The target is a bacterial YciI family protein, or possibly one domain of it, and the binder is a nanobody.

Target sequence: MQFMLLIHGDERISNAATPPDATVMSPAYTAYNAALVKSGAMIAGSRLRPTSDATSVRIRNGRTEVLNGPYAETKEQFGGYYLIEAPDLDAAMDWATKCPATQTGTIEVRPVVAN

Starting nanobody: QVQLVESGGGLVQAGGTLKLSCAASGSTDSIYQMAWYRQAPGKQRELVASIFNTGEANYADSVKGRFTISKDNAENTLYLRMNSLKPEDTAVYYCKAVTVLDYEWLAYWGQGTQVTVSS

Structure prediction before any mutation:
Amino acid sequence: MQFMLLIHGDERISNAATPPDATVMSPAYTAYNAALVKSGAMIAGSRLRPTSDATSVRIRNGRTEVLNGPYAETKEQFGGYYLIEAPDLDAAMDWATKCPATQTGTIEVRPVVAN
Amino acid sequence: QVQLVESGGGLVQAGGTLKLSCAASGSTDSIYQMAWYRQAPGKQRELVASIFNTGEANYADSVKGRFTISKDNAENTLYLRMNSLKPEDTAVYYCKAVTVLDYEWLAYWGQGTQVTVSS
């Protein structure tokens, strides 16, 4: 089964700890990603750029509307993700609790619709 | 993006030898790990062997001492030399690669090659 780990956090804290233009991941995230790869659970993962770089688009009444900045103003911002292979939700939750992001933010674990 | 093409599967008698190949193309400089997985009918896909960009290799217990993983970095080709094959090694064998570029980690899969070991 595939699960999304959706990382939400206060980007002011995240950016202060590891600037988004840094090319080197923190040791904690490097170790976590290496464990995901070694287990075979890693499908994809990445950090997103700050919400100031976001652009949103929608169509309403045949008209394209484009919004600069984040779609929603929130206390914790969507800042990164993993797509993982796990046998069930319990295994996916175990991966989520090991993620360094749980210390400063929240991980939403969402099953992916089977193809 | 990385594309993976497996070859070298086939029918072999128990005790026999096969060598699988996986040709990687595309953005191959970013490869962090390559691996062989296998899936028998009605079973879950399982890791057989992996090799990191450092050259460190890891093996499933069921194949240790019989299988050897290696990578030719000049040709971007992953190999699996399988000795002392058993009927229980019968499966589709898949090549996997994990790439890393800055914060981005991605897994890629080949289409698989059939290995059949007759008794």

The site spans a target helix (N33, V37, K38), a strand (I43 to R47) and nearby loops (including A22, T23, M25 and M42). Initially, binder Y32 and Q33 in CDR1 and V98 in CDR3 lean on target V37, while CDR3 residues 103 to 107 follow the strand. Nanobody numbering is sequential.

Every structure and binding effect here is computed, not measured. Each step makes replacements in the reference, the best design so far.

## Step 1

Problem: Should D102L/Y103N bind worse than the reference?

Solution: Yes, far worse, with no reliable pose predicted. Binder D102 only grazes target T23 and M25, but Y103 rests against A22, M25 and R47 and hydrogen-bonds to R47 and the A22 backbone. Asparagine is probably too short to substitute, though either replacement could be responsible.

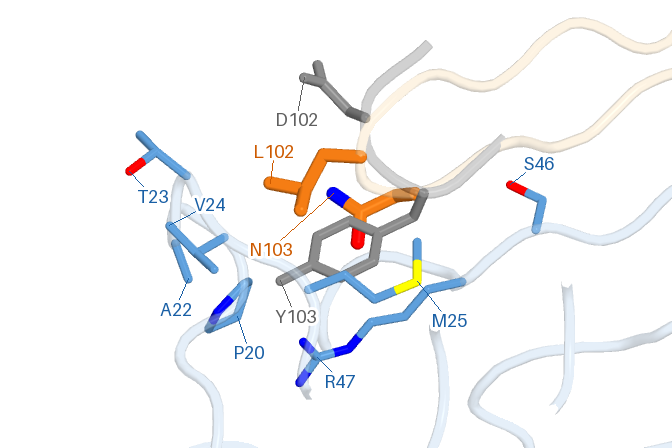
D102L/Y103N near target A22, M25 and R47, with old side chains gray, new ones orange and target residues blue. These views use one predicted model apiece and draw its polar contacts as dashes; only those that persist from model to model count as bonds in the text.

## Step 2

Problem: In what direction, if any, would K96W/Y103D move binding?

Solution: Sharply downward, the prediction says, leaving no dependable pose. Binder K96, at the base of CDR3, brushes target G40 and M42, where tryptophan may be too bulky. Aspartate at 103 could attract target R47 but lacks a ring to cover M25.

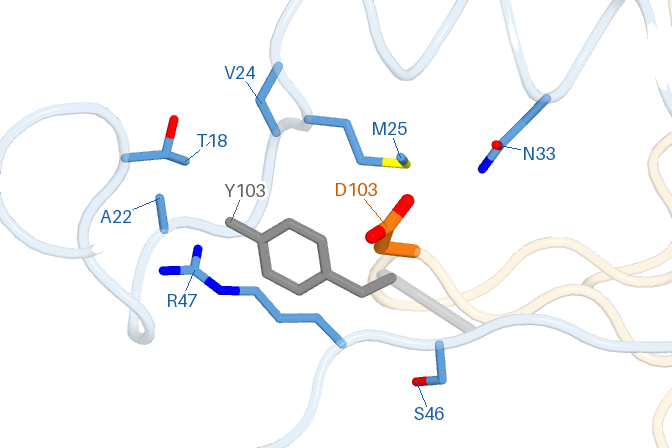
Y103D laid onto the earlier pose, near target A22, M25 and R47.

## Step 3

Problem: Does Q33T/E104R/L106R still hold onto the target as well?

Solution: No, its predicted hold is far weaker and its placement uncertain. The original residues lie against target V37, S46 and A44, respectively. A long, charged arginine may suit small, nonpolar A44 poorly, but the effects cannot be separated.

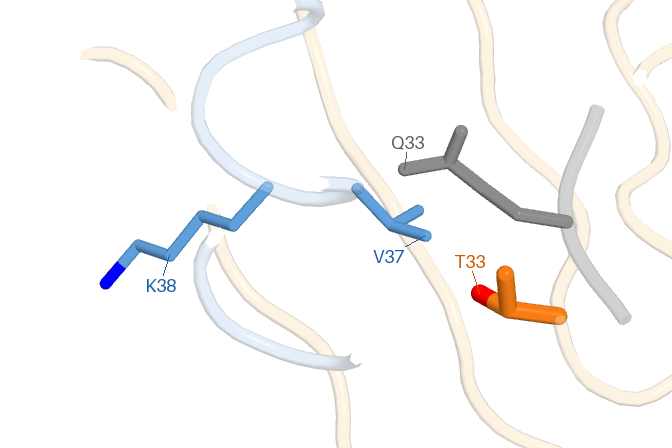
Q33T beside target V37 and K38.

## Step 4

Problem: Is Q33T/V98E expected to bind worse than the reference?

Solution: Yes, far worse, and no convincing complex forms. Both original residues touch target V37. Threonine shortens one contact, and glutamate brings charge to a hydrophobic patch, which is probably costly.

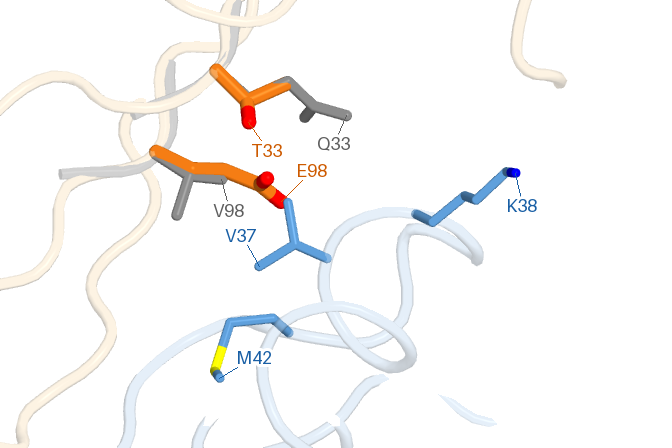
Q33T/V98E laid onto the earlier pose, near target V37, K38 and M42.

## Step 5

Problem: Which way, if any, would V98M/L106R shift binding?

Solution: Steeply downward in the prediction, with no trustworthy pose. Binder V98 meets target V37, and L106 meets A44. Methionine stays nonpolar but may be too long. L106R is again a suspect, though never tested alone.

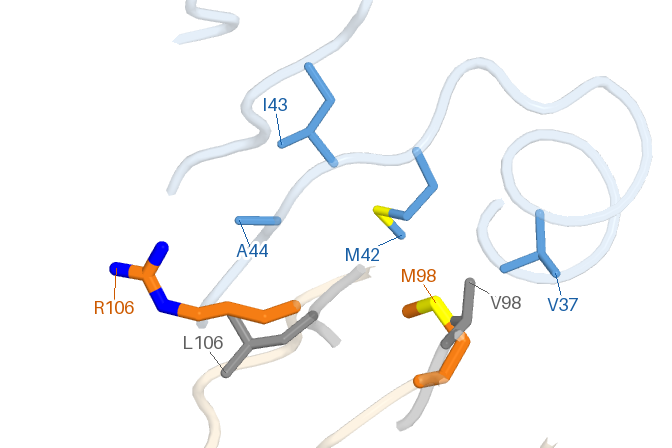
V98M/L106R near target V37, M42 and A44.

## Step 6

Problem: Does Y32G/Y103I keep its grip on the target?

Solution: No, the modelled grip is far poorer and the pose unresolved. Glycine removes the ring that meets target V37, while isoleucine cannot make the side-chain hydrogen bonds of binder Y103. Either loss could matter.

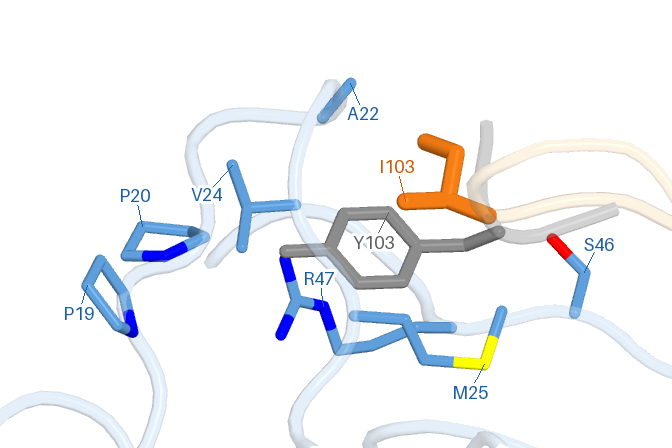
Y103I near target A22, M25 and R47.

## Step 7

Problem: Should K96L bind worse than the reference?

Solution: Yes, it is predicted to be far worse, without a credible pose. The faint contacts of binder K96 with target G40 and M42 do not explain so large a drop. Lysine may support the shape of CDR3 or offer a polar tip that leucine and tryptophan cannot replace.

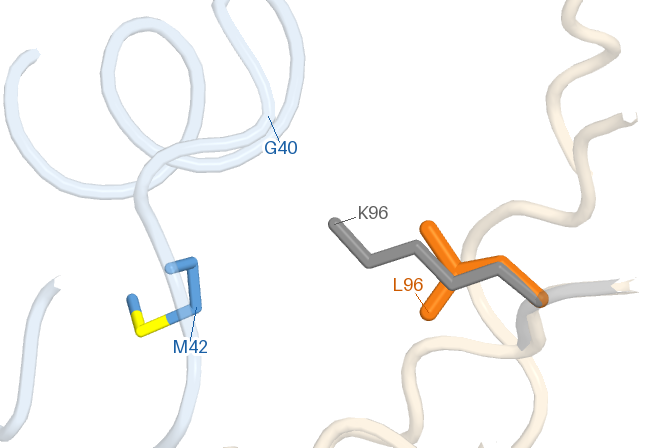
K96L laid onto the earlier pose, beside target G40 and M42.

## Step 8

Problem: In what direction, if any, would D102G/A107Y move binding?

Solution: Far downward, as computed, and no pose is reliable. Binder A107 nestles against target I43, their backbones hydrogen-bonded. Tyrosine may crowd that pairing, while glycine at the lightly engaged position 102 may loosen the loop.

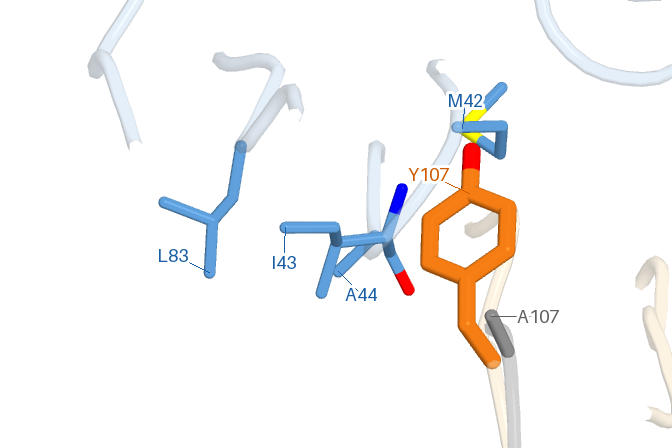
A107Y laid onto the earlier pose, near target M42, I43 and A44.

## Step 9

Problem: Does Y32L/Q33D hold on as well as before?

Solution: No, it is expected to hold far less well, with no settled placement. Both original residues contact target V37. Losing a ring and adding a short, charged side chain plausibly spoils that nonpolar fit.

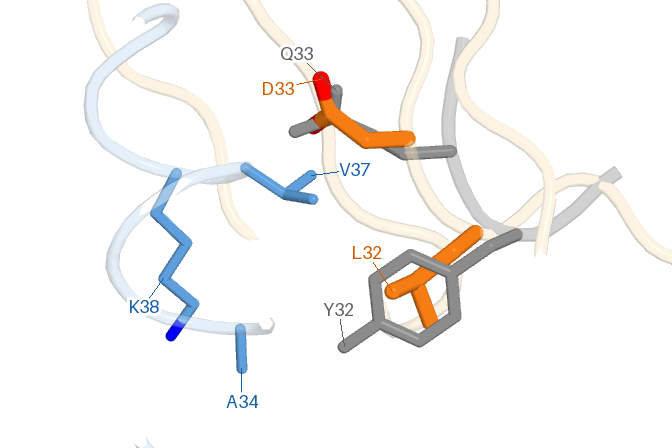
Y32L/Q33D near target A34, V37 and K38.

## Step 10

Problem: Should D102Y/E104R/W105Y bind worse than the reference?

Solution: No, it is predicted to bind better and becomes the reference. Binder Y102 settles against target T23, which aspartate only grazed, and R104 keeps the S46 contact. Like tryptophan, Y105 covers target M25, N33, V37 and M42 and bonds backbone to backbone with G45. Elsewhere, binder F52 in CDR2 gains contact with V37, while Y103 stops resting on A22. Added packing may help, but no single replacement earns the credit.

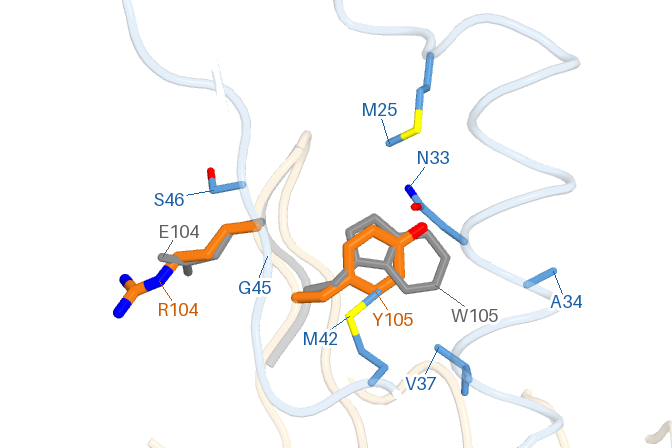
E104R/W105Y near target M25, N33, V37, M42 and S46.

## Step 11

Problem: Which way, if any, would Q33Y shift binding?

Solution: Upward in the prediction, so it is carried forward. In the reference, binder Q33 touches target V37 and hydrogen-bonds to its backbone. Tyrosine gives up the bond but keeps the contact, suggesting that a flat ring against valine is worth more.

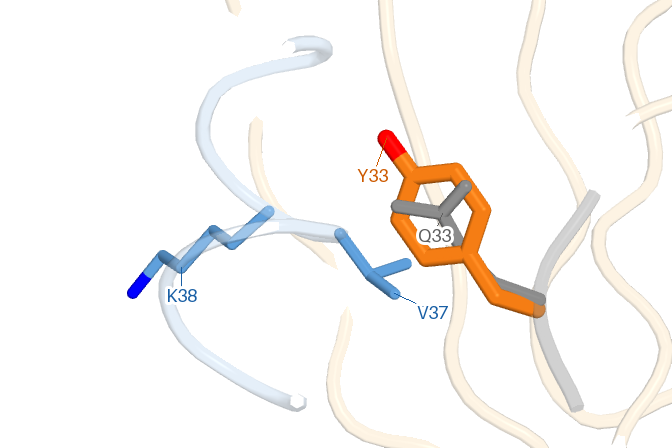
Q33Y beside target V37 and K38.

## Step 12

Problem: Does Y33H/L106Q still hold onto the target as well?

Solution: Yes, and even better by prediction, making it the new reference. Histidine keeps a ring against target V37. Binder L106 now only skims target I43 and A44, whereas glutamine hydrogen-bonds to the I43 backbone. That bond may outweigh the one binder Y103 loses to the target P19 backbone, though histidine could also contribute.

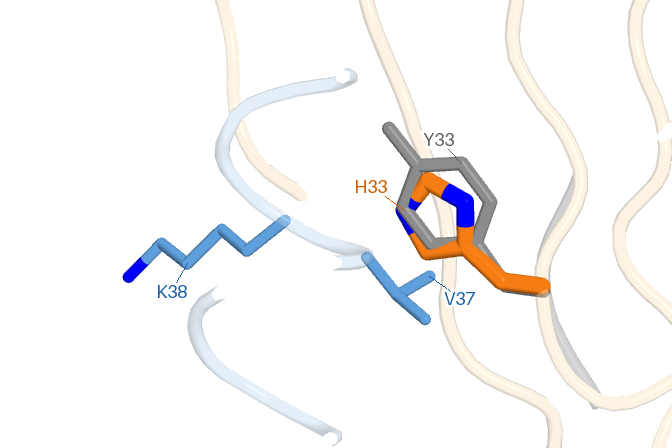
Y33H beside target V37 and K38.

## Step 13

Problem: Is Y102D/Y103W expected to bind worse than the reference?

Solution: No, about the same, and the reference stays. Aspartate weakens the contact with target T23. Tryptophan still covers M25 and R47, reaches T18, and trades the R47 hydrogen bond for one to the A22 backbone. Binder Y105 also gains contact with M25. These changes may cancel, and a large aromatic seems acceptable at 103.

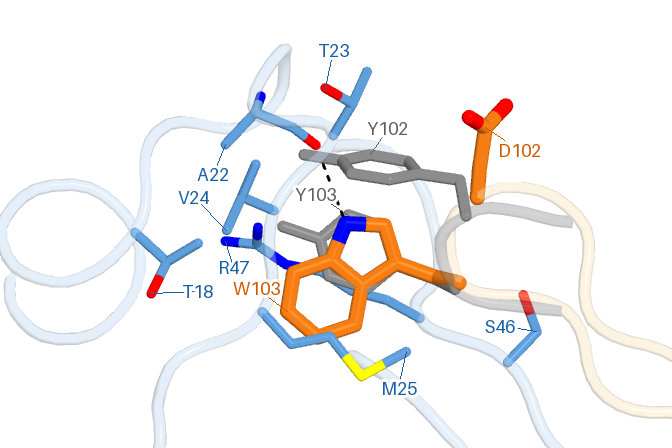
Y102D/Y103W near target T18, A22, T23, M25 and R47.

## Step 14

Problem: In what direction, if any, would R104E/Y105W move binding?

Solution: Predicted binding stays roughly put, so the reference stands. Glutamate only brushes target G45 and S46, where arginine rested on S46. Tryptophan keeps the tyrosine's contacts and adds M25, while binder Y103 leaves M25 and bonds to the P19 backbone. Either ring appears to fit at 105.

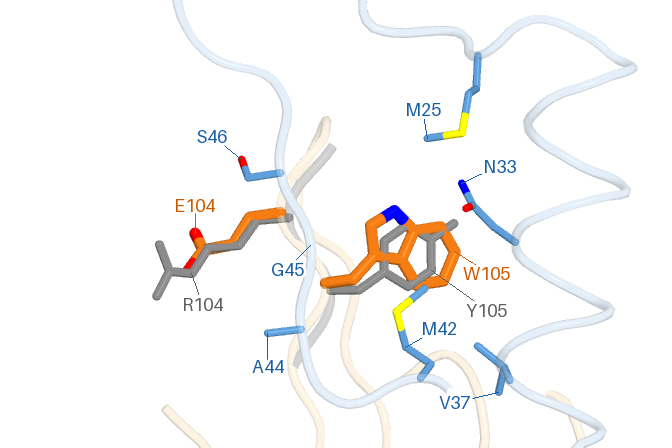
R104E/Y105W near target M25, V37, M42 and S46.

## Step 15

Problem: Does Y103Q/Y105L/A107F keep its grip on the target?

Solution: No, the computed grip is far weaker, with no dependable pose. Gone are the rings against target M25 and R47 and against N33, V37 and M42, while phenylalanine adds bulk beside I43. Any of these could disrupt the fit.

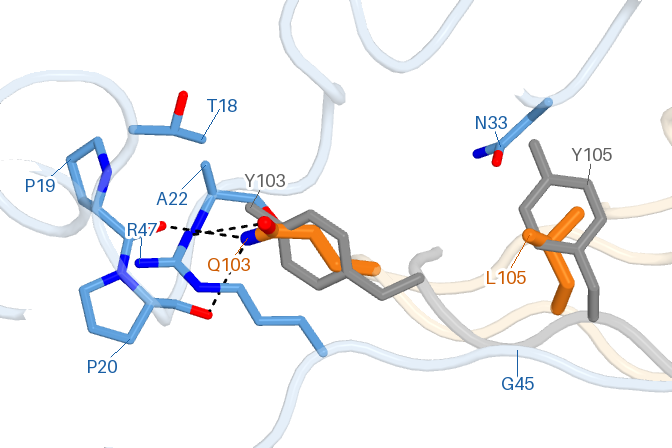
Y103Q/Y105L near target A22, N33, G45 and R47.

## Step 16

Problem: Should Y32F/N58S/R104Y bind worse than the reference?

Solution: Yes, it is predicted to bind worse and is set aside. Binder F32 touches target A34 as well as V37, and Y104 retains the S46 contact. In CDR2, however, N58 hydrogen-bonds to target K38, which the shorter serine hardly reaches. That loss is a plausible cause, though not isolated.

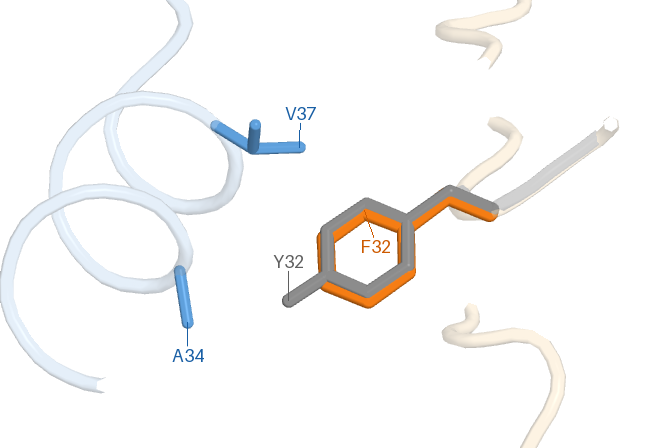
Y32F beside target A34 and V37.

## The resulting design

The best design comes from step 12 and carries Q33H/D102Y/E104R/W105Y/L106Q. It is predicted to bind far better than the start, with a confidently modelled interface.

Final nanobody: QVQLVESGGGLVQAGGTLKLSCAASGSTDSIYHMAWYRQAPGKQRELVASIFNTGEANYADSVKGRFTISKDNAENTLYLRMNSLKPEDTAVYYCKAVTVLYYRYQAYWGQGTQVTVSS

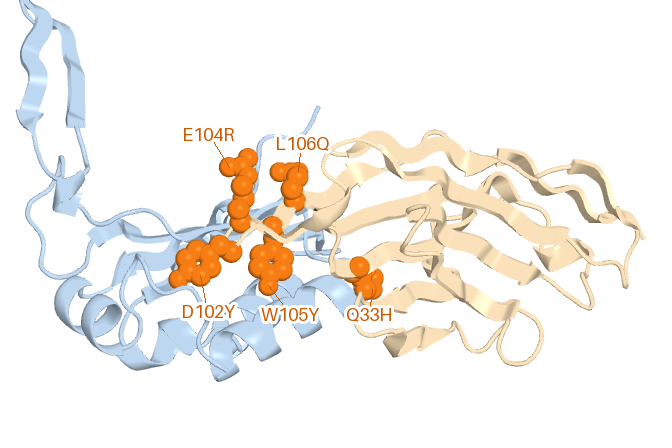
The final complex, with the target pale blue, the binder pale orange and side chains that differ from the start as orange spheres.

## What this target wants

The predictions favor surrounding target V37 with binder rings at 32 and 33 and a compact valine at 98. They favor tyrosine or tryptophan at 103, against target M25 and R47, and at 105, against N33, V37 and M42.

Along the target strand, the favored design pairs the backbones of binder 105 and 107 with G45 and I43, keeps 107 small, and adds a hydrogen bond from Q106. Binder K96 bonds to the target G40 backbone, while F52, E56 and N58 meet target K38 through packing, a salt bridge and a hydrogen bond. Positions 102 and 104 appear more permissive.

The predictions most directly discourage leucine at 96. From combined replacements, and so less certainly, they also discourage nonaromatic residues at 32, 103 or 105, threonine or aspartate at 33, glutamate or methionine at 98, arginine at 106, bulky rings at 96 or 107, and shortening N58.